The target was a DUF1844 domain-containing protein from Bacteria candidate phyla.

Target sequence: MAEPPEEAFRITDRRRREDDAPPGRDAAPPTQVPPPPDVLPPPTTSPQPSLVDLFMMLASEAVVALGDAPDPATGQRQRVLPHAAEVIDLLLLLRAKTEGNRTVEESQILDELLYDLQLRYVRATKSAG

Starting minibinder sequence: NEPGEFFRALYEIRKVLRRPGPITLSEVFDEVRKQLPYFESEGDYELAKNYVKDQLLRNRGLTDEHLRIFDAKAAELKGEARRVLEAQRRAQ

Predicted complex (target, then binder):
Amino acid sequence: MAEPPEEAFRITDRRRREDDAPPGRDAAPPTQVPPPPDVLPPPTTSPQPSLVDLFMMLASEAVVALGDAPDPATGQRQRVLPHAAEVIDLLLLLRAKTEGNRTVEESQILDELLYDLQLRYVRATKSAG
Amino acid sequence: NEPGEFFRALYEIRKVLRRPGPITLSEVFDEVRKQLPYFESEGDYELAKNYVKDQLLRNRGLTDEHLRIFDAKAAELKGEARRVLEAQRRAQ
Repeated sequence: MAEPPEEAFRITDRRRREDDAPPGRDAAPPTQVPPPPDVLPPPTTSPQPSLVDLFMMLASEAVVALGDAPDPATGQRQRVLPHAAEVIDLLLLLRAKTEGNRTVEESQILDELLYDLQLRYVRATKSAG
Repeated sequence: NEPGEFFRALYEIRKVLRRPGPITLSEVFDEVRKQLPYFESEGDYELAKNYVKDQLLRNRGLTDEHLRIFDAKAAELKGEARRVLEAQRRAQ
């Protein structure tokens, strides 16, 4: 407890700054509002329908029909395998009909969705036993 | 994770992509990261990444700089996704 009074005056104000300096200066970083290169502009107009939106809508319907997600109309899970197969077949038809007319991303998404859905379908047929 | 959680996760990511004002790539990838626990495979990550890229290219007009940042963030998050999936497999 024998703190000499002169540390308050000598180092000067380091101890004053330790007591007083914490306020204020530490808040400066929140003013960094970068115009960073990762800012994306707002959408120009209503989003246009895309082939990927169609693929995702069909994939979501297939997942519901597999019983792997709740039916949005009822909130319940129900497996309807013939419907799931039908929706997967629609995606296969779309793959055939759009061949040569998809972007790289569209093709990758479609192939990945079909692989995932076909795997889920197989699992559902085995667990139905 | 319950079956179908990945498609719900994609829906949450889509909400960020469809905000009416400007967004940042950081915000988009933060949402993808938040959804990683609902992914079942590295294929789910690749699908989410490709979905995000397609939607941004189509709807917001990306510069070459945006694409470079996108690819860098996607590569970084791919490593994290792999670790999350490995941890999930060990917990099963």

All structures and changes in binding described here were predicted by computation, and none was measured.

The first variant, L47F, was expected to be a weaker binder than the starting design, which remained the parent sequence. L47, in the binder's third helix, had rested against target E112 and L113. The variant could not be placed reliably on the target, but a rigid aromatic ring may have fitted this helical surface less well than leucine.

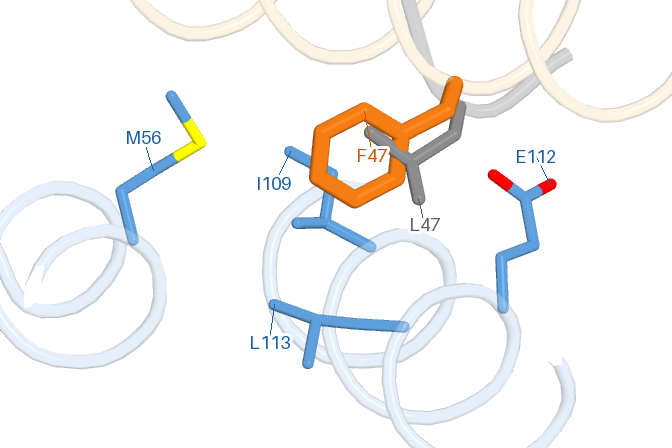
L47F beside target M56, I109, E112 and L113, with the old side chain in gray, the new one in orange and target residues in blue. Throughout, dashed lines are the polar contacts of just the one model drawn; the description keeps to bonds found in a majority of the models.

N50V/N59L/L62Y was predicted to impair binding and was discarded. Binder N50 had hydrogen-bonded to target Q108 and touched I109, N59 had grazed target P43, T44 and Q48, and L62 had leaned on target L40. Valine cannot form that side-chain hydrogen bond, but without a dependable model of the complex, no single mutation could be blamed.

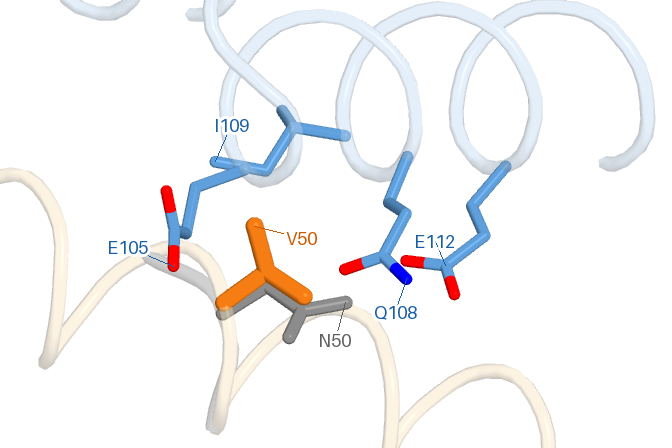
N50V near target E105, Q108, I109 and E112, with the variant laid onto the earlier design's pose.

Predicted binding was also weaker for L47F/Y51F/V84I, which was not kept. Binder Y51 had lain against target V52 and M56, whereas V84 had no lasting contact. The variant's position on the target was uncertain, and since L47F had been unfavorable alone, the result said little about the hydroxyl of Y51.

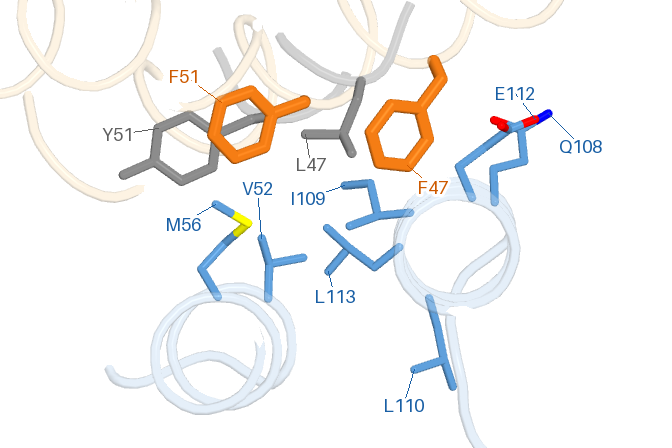
L47F and Y51F with target V52, M56, Q108, I109, L110, E112 and L113.

R60W was predicted to be harmful and was rejected. From a binder loop, R60 had lain along target L40 and P43 and hydrogen-bonded to the backbone of P41. Proline-rich stretches expose carbonyl oxygens that a long, flexible donor can reach. Tryptophan probably could not do the same, although no reliable complex emerged to show this.

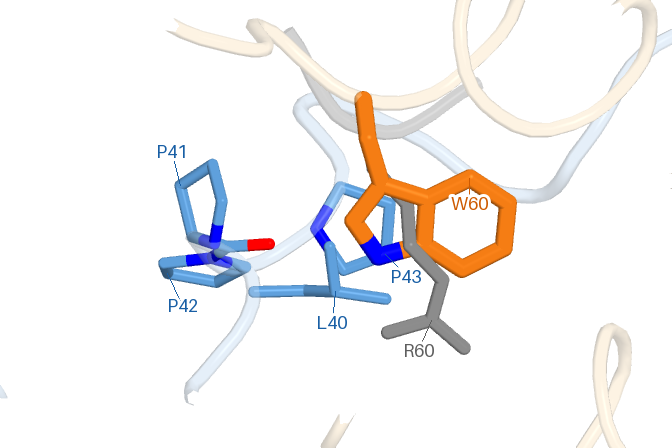
R60W next to target L40, P41, P42 and P43.

For P22G/R60Q/E65L, predicted binding was much weaker, and the parent sequence stood. Binder P22, R60 and E65 had all met the target's proline-rich loop, at P42, around P41 and at P37, respectively. Glycine may have loosened the binder loop while glutamine fell short of arginine's reach, but the variant's contacts could not be established.

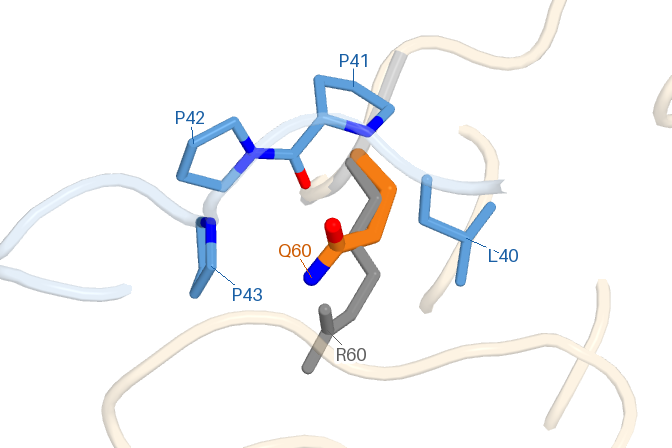
R60Q alongside target L40, P41, P42 and P43.

L10M/N50K/I69N was expected to be a weaker binder and was set aside. Binder L10 had touched target M56, N50 had met Q108 and I109, and I69 had covered P37. The mutations put a charge beside one nonpolar target residue and a polar amide beside another. Either might have been costly, though the binding arrangement remained unresolved.

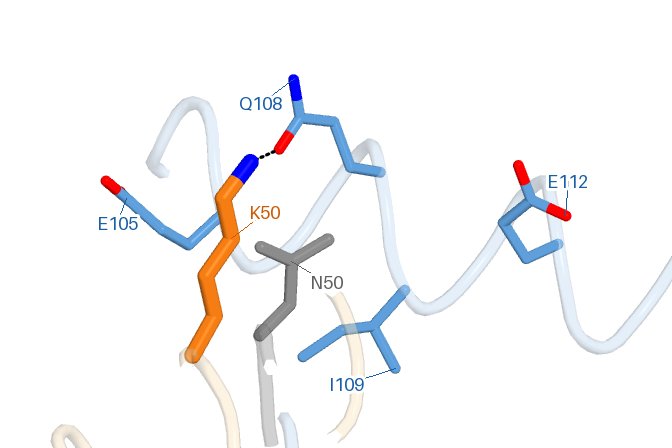
N50K with target E105, Q108, I109 and E112.

R60I was predicted to impair binding and was not retained. Isoleucine offers a nonpolar surface to the target's prolines but has no side-chain donor for the P41 backbone. Although this variant also lacked a trustworthy model, it reinforced the inference that hydrophobicity could not replace arginine here.

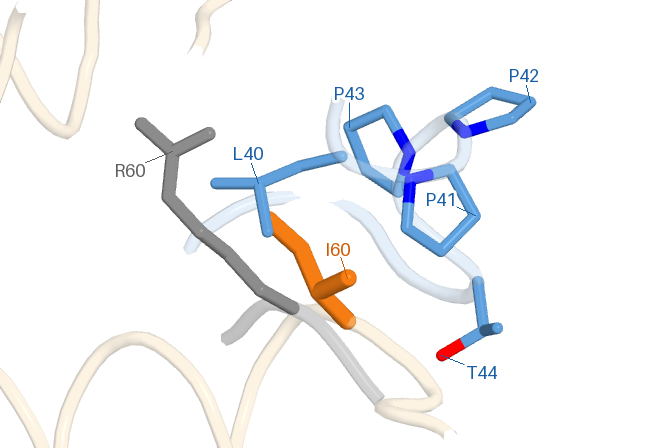
R60I beside target L40, P41, P42, P43 and T44.

F7W was predicted to be harmless, with no gain to carry forward. In the binder's first helix, F7 had contacted target M56, A59, V63 and L113. Tryptophan gave up M56, added S60 and hydrogen-bonded to D116. Binder E5 gained a salt bridge to target R120, while the binder's N-terminus lost its hold on target D68 and R77, so gains and losses may have cancelled.

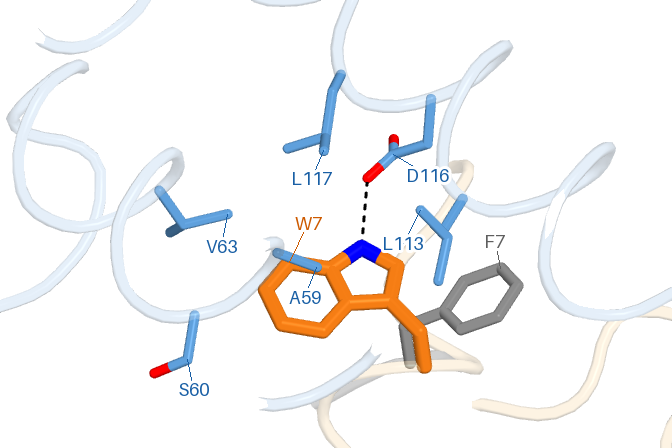
F7W among target A59, S60, V63, L113, D116 and L117, with the old binder laid onto the new pose.

With L56F, predicted binding became much weaker, and the leucine was kept. Binder L56 was among the side chains gathered around target L40, together with I23, L25, L62 and H66. No convincing complex was obtained, but a larger ring plausibly crowded this cluster.

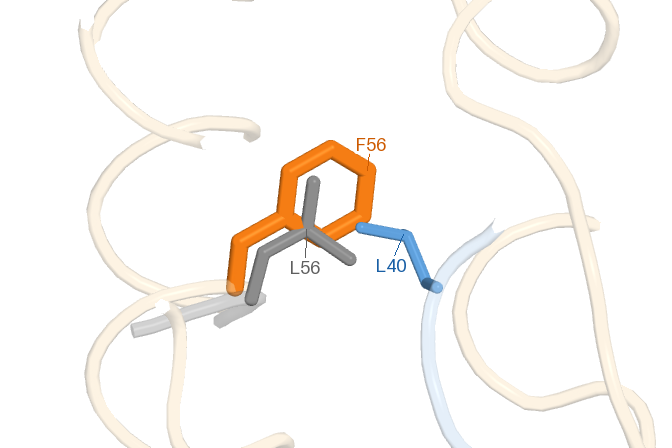
L56F and target L40.

N59H left predicted binding about the same and was not adopted. Whereas binder N59 had only brushed target P43, T44 and Q48, histidine's main chain hydrogen-bonded to target T44. Such bonding does not require an imidazole, and the salt bridge from binder E40 to target R120 was lost, perhaps offsetting any benefit.

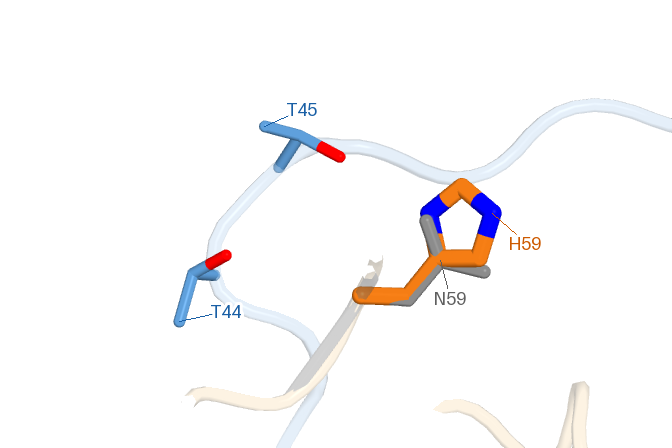
N59H near target T44 and T45, with the old binder laid onto the new pose.

The H66Y variant was expected to be a weaker binder and was dropped. H66, in the binder's fourth helix, had hydrogen-bonded to the backbone of target V39 and touched L40. The longer tyrosine may have been too large for this space, although its placement was uncertain.

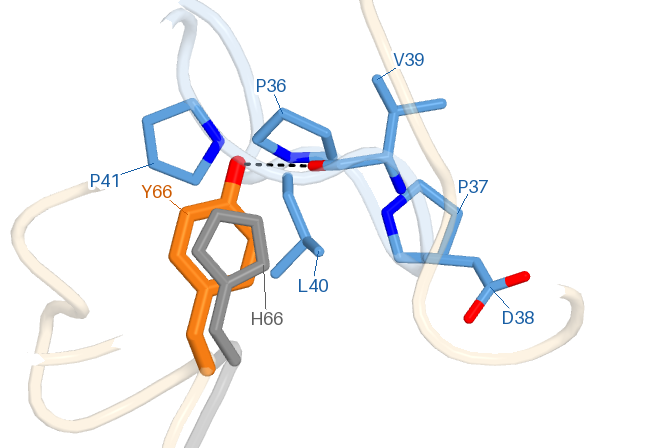
H66Y beside target P36, P37, D38, V39, L40 and P41.

P20F/K53R/D54E was predicted to be harmful, leaving the parent sequence unchanged. Binder P20 had skimmed target P42 and P43, K53 had formed a salt bridge with target E105, and D54 had touched target V52 near the like-charged E106. Both charges were preserved, so that repulsion would presumably have persisted. With no credible model of the variant, the contacts did not explain the decline.

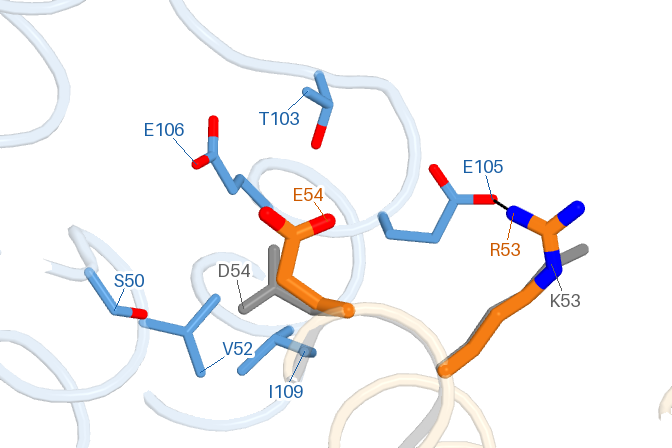
D54E and K53R with target S50, V52, T103, E105, E106 and I109.

T24K made little difference to predicted binding and was not taken up. Binder T24 had rested on target D38 and V39, but lysine made only glancing contact, despite its charge complementing D38. The binder shifted, losing its N-terminal contacts with target D68 and R77 while its R18 gained a hydrogen bond to the backbone of target Q48. The threonine side chain therefore seemed dispensable.

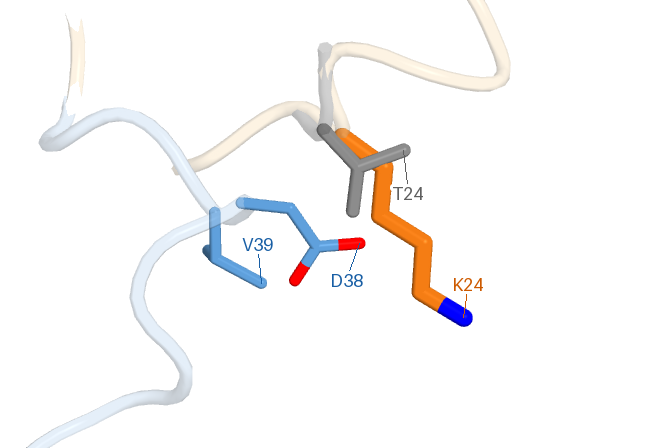
T24K by target D38 and V39, with the old binder laid onto the new pose.

Predicted binding was weaker for I23L/L47E/I69L, and it was discarded. Binder L23 preserved the main-chain hydrogen bond and packing with target L40, and L69 touched target D38 instead of P37. E47 lost leucine's contacts with target E112 and L113, and the binder shifted. An acid beside E112 was a plausible cause, though it was not tested alone.

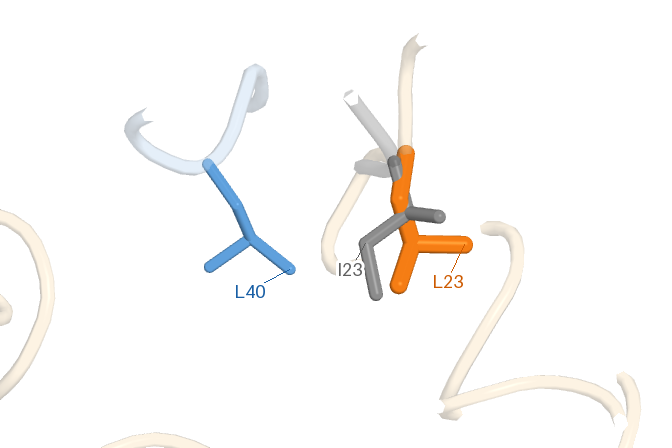
I23L against target L40, with the old binder laid onto the new pose.

R19M/Y51N/R60H was expected to be a much weaker binder and was rejected. Binder R19 had hardly reached target P43, but the other mutations removed the aromatic ring over target V52 and M56 and the arginine bonded to target P41. Either loss could have mattered, and the complex was too uncertain to distinguish them.

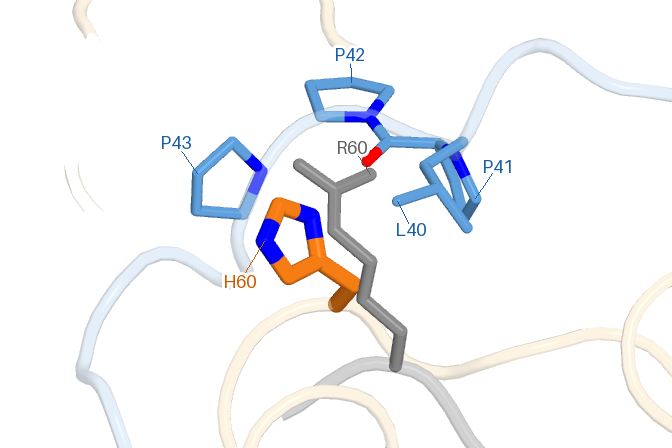
R60H near target L40, P41, P42 and P43.

H66L was predicted to be neutral, so the parent sequence kept its histidine. Leucine gave up the hydrogen bond to target V39 but fitted against target D38, L40 and P41. Compared with H66Y, this suggested that modest size mattered more at binder position 66 than the hydrogen bond did.

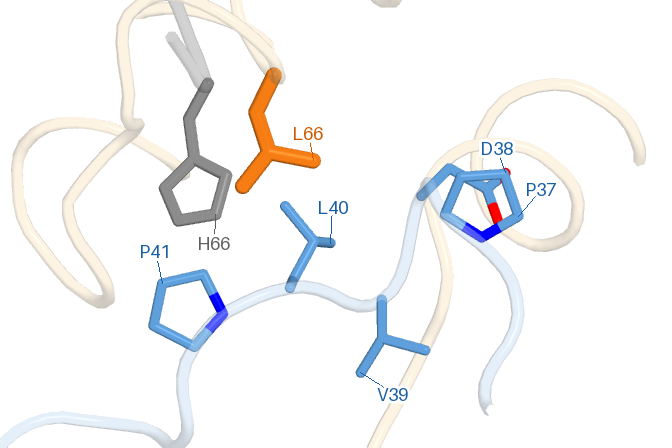
H66L with target P37, D38, V39, L40 and P41.

N50W was predicted to improve binding greatly and became the new parent sequence. Binder N50 had hydrogen-bonded to target Q108 and touched I109, whereas tryptophan spread across target V52, E105 and I109. Its broad ring probably buried nonpolar surface that asparagine had left exposed, and that the earlier valine and lysine would have covered less well. The binder's N-terminus also left target D68 and R77, with E2 forming a salt bridge to target R123, P3 meeting L119 and F6 meeting E112.

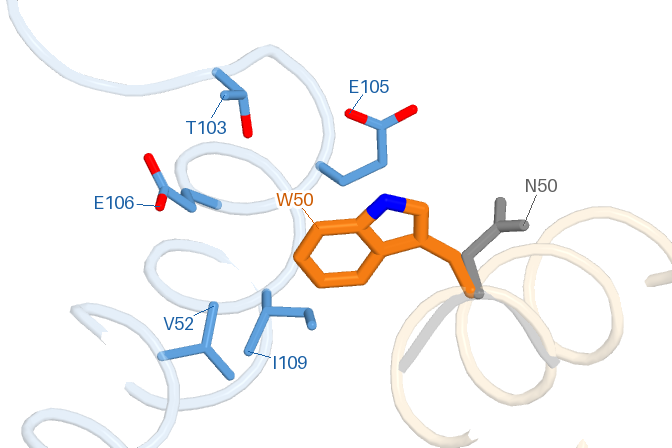
N50W among target V52, T103, E105, E106 and I109, with the old binder laid onto the new pose.

On this background, F7V/R14W/Q88R was expected to be a stronger binder, and it replaced the parent sequence. Binder V7 relinquished target M56, A59 and V63, kept L113 and the main-chain hydrogen bond to D116, and added L117. W14 gave up arginine's salt bridge with target D53 and lay over M56 and S60, while R88 stayed clear of the target. Binder P3, E5 and F6 gained polar contacts with target R123, R120 and D116, respectively. The smaller valine may have let the first helix settle as tryptophan covered M56, but neither mutation was tested alone.

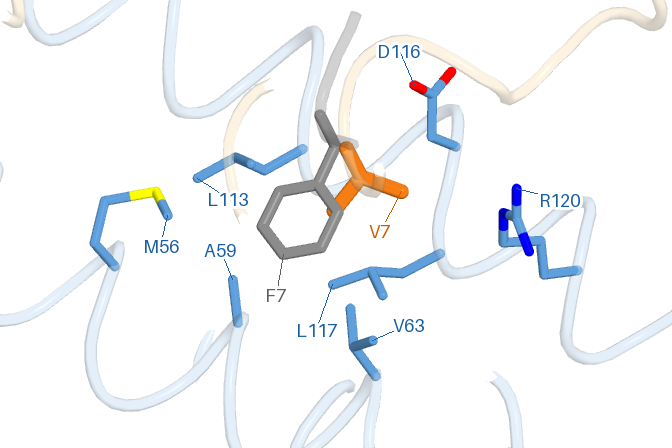
F7V with target M56, A59, V63, L113, D116, L117 and R120.

G4A/W14Y/I23L was predicted to impair binding severely and was not kept. Binder A4 retained the main-chain hydrogen bond to target R120 and additionally touched D116, Y14 still met target M56 and S60, and L23 still held target L40. Elsewhere, binder P3, Y51 and R60 lost contact with target R123, I109 and P42, respectively. These modest changes did not readily explain so large a decline.

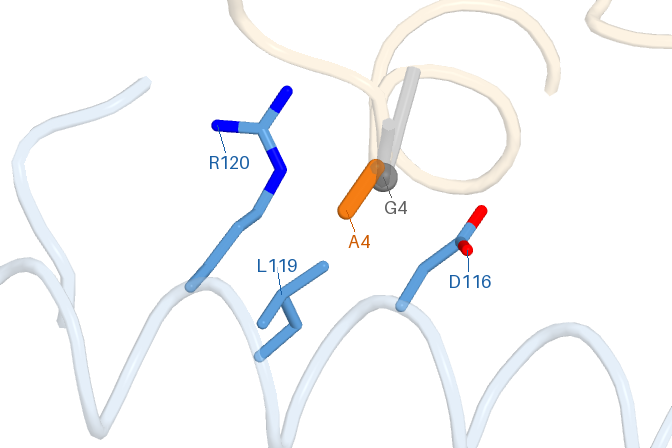
G4A beside target D116, L119 and R120.

The best design overall was thus F7V/R14W/N50W/Q88R. It was expected to be a much stronger binder than the starting design, and its interface was modelled with confidence.

Final sequence: NEPGEFVRALYEIWKVLRRPGPITLSEVFDEVRKQLPYFESEGDYELAKWYVKDQLLRNRGLTDEHLRIFDAKAAELKGEARRVLEARRRAQ

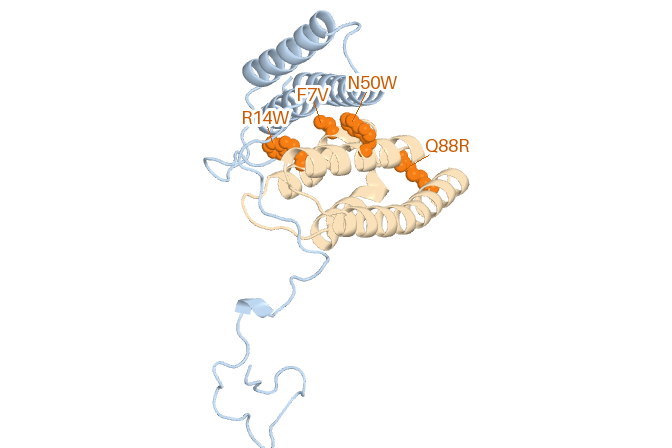
The final complex, with the target in pale blue, the binder in pale orange and the side chains that differ from the start as orange spheres.

On the target's helices, the predictions favored broad nonpolar coverage. The clearest case was tryptophan at binder position 50, over target V52, E105 and I109, flanked by the binder's L47 and Y51. In the first helix, valine at 7 facing target L113 and L117 was favored jointly with tryptophan at 14 over target M56 and S60. The binder's acidic E2 and E5 paired with target R123 and R120.

Along the target's proline-rich loop, the predictions favored main-chain hydrogen bonds from binder I23 and L25 to target L40 and D38, arginine at binder position 60 for the P41 backbone, leucine at 56, and histidine or leucine at 66. They argued against phenylalanine at binder positions 47 and 56, tyrosine at 66, and every replacement tried for R60. An acid at 47 and leucine at 23 also appeared only in variants with weaker predicted binding, although their individual effects remained unresolved.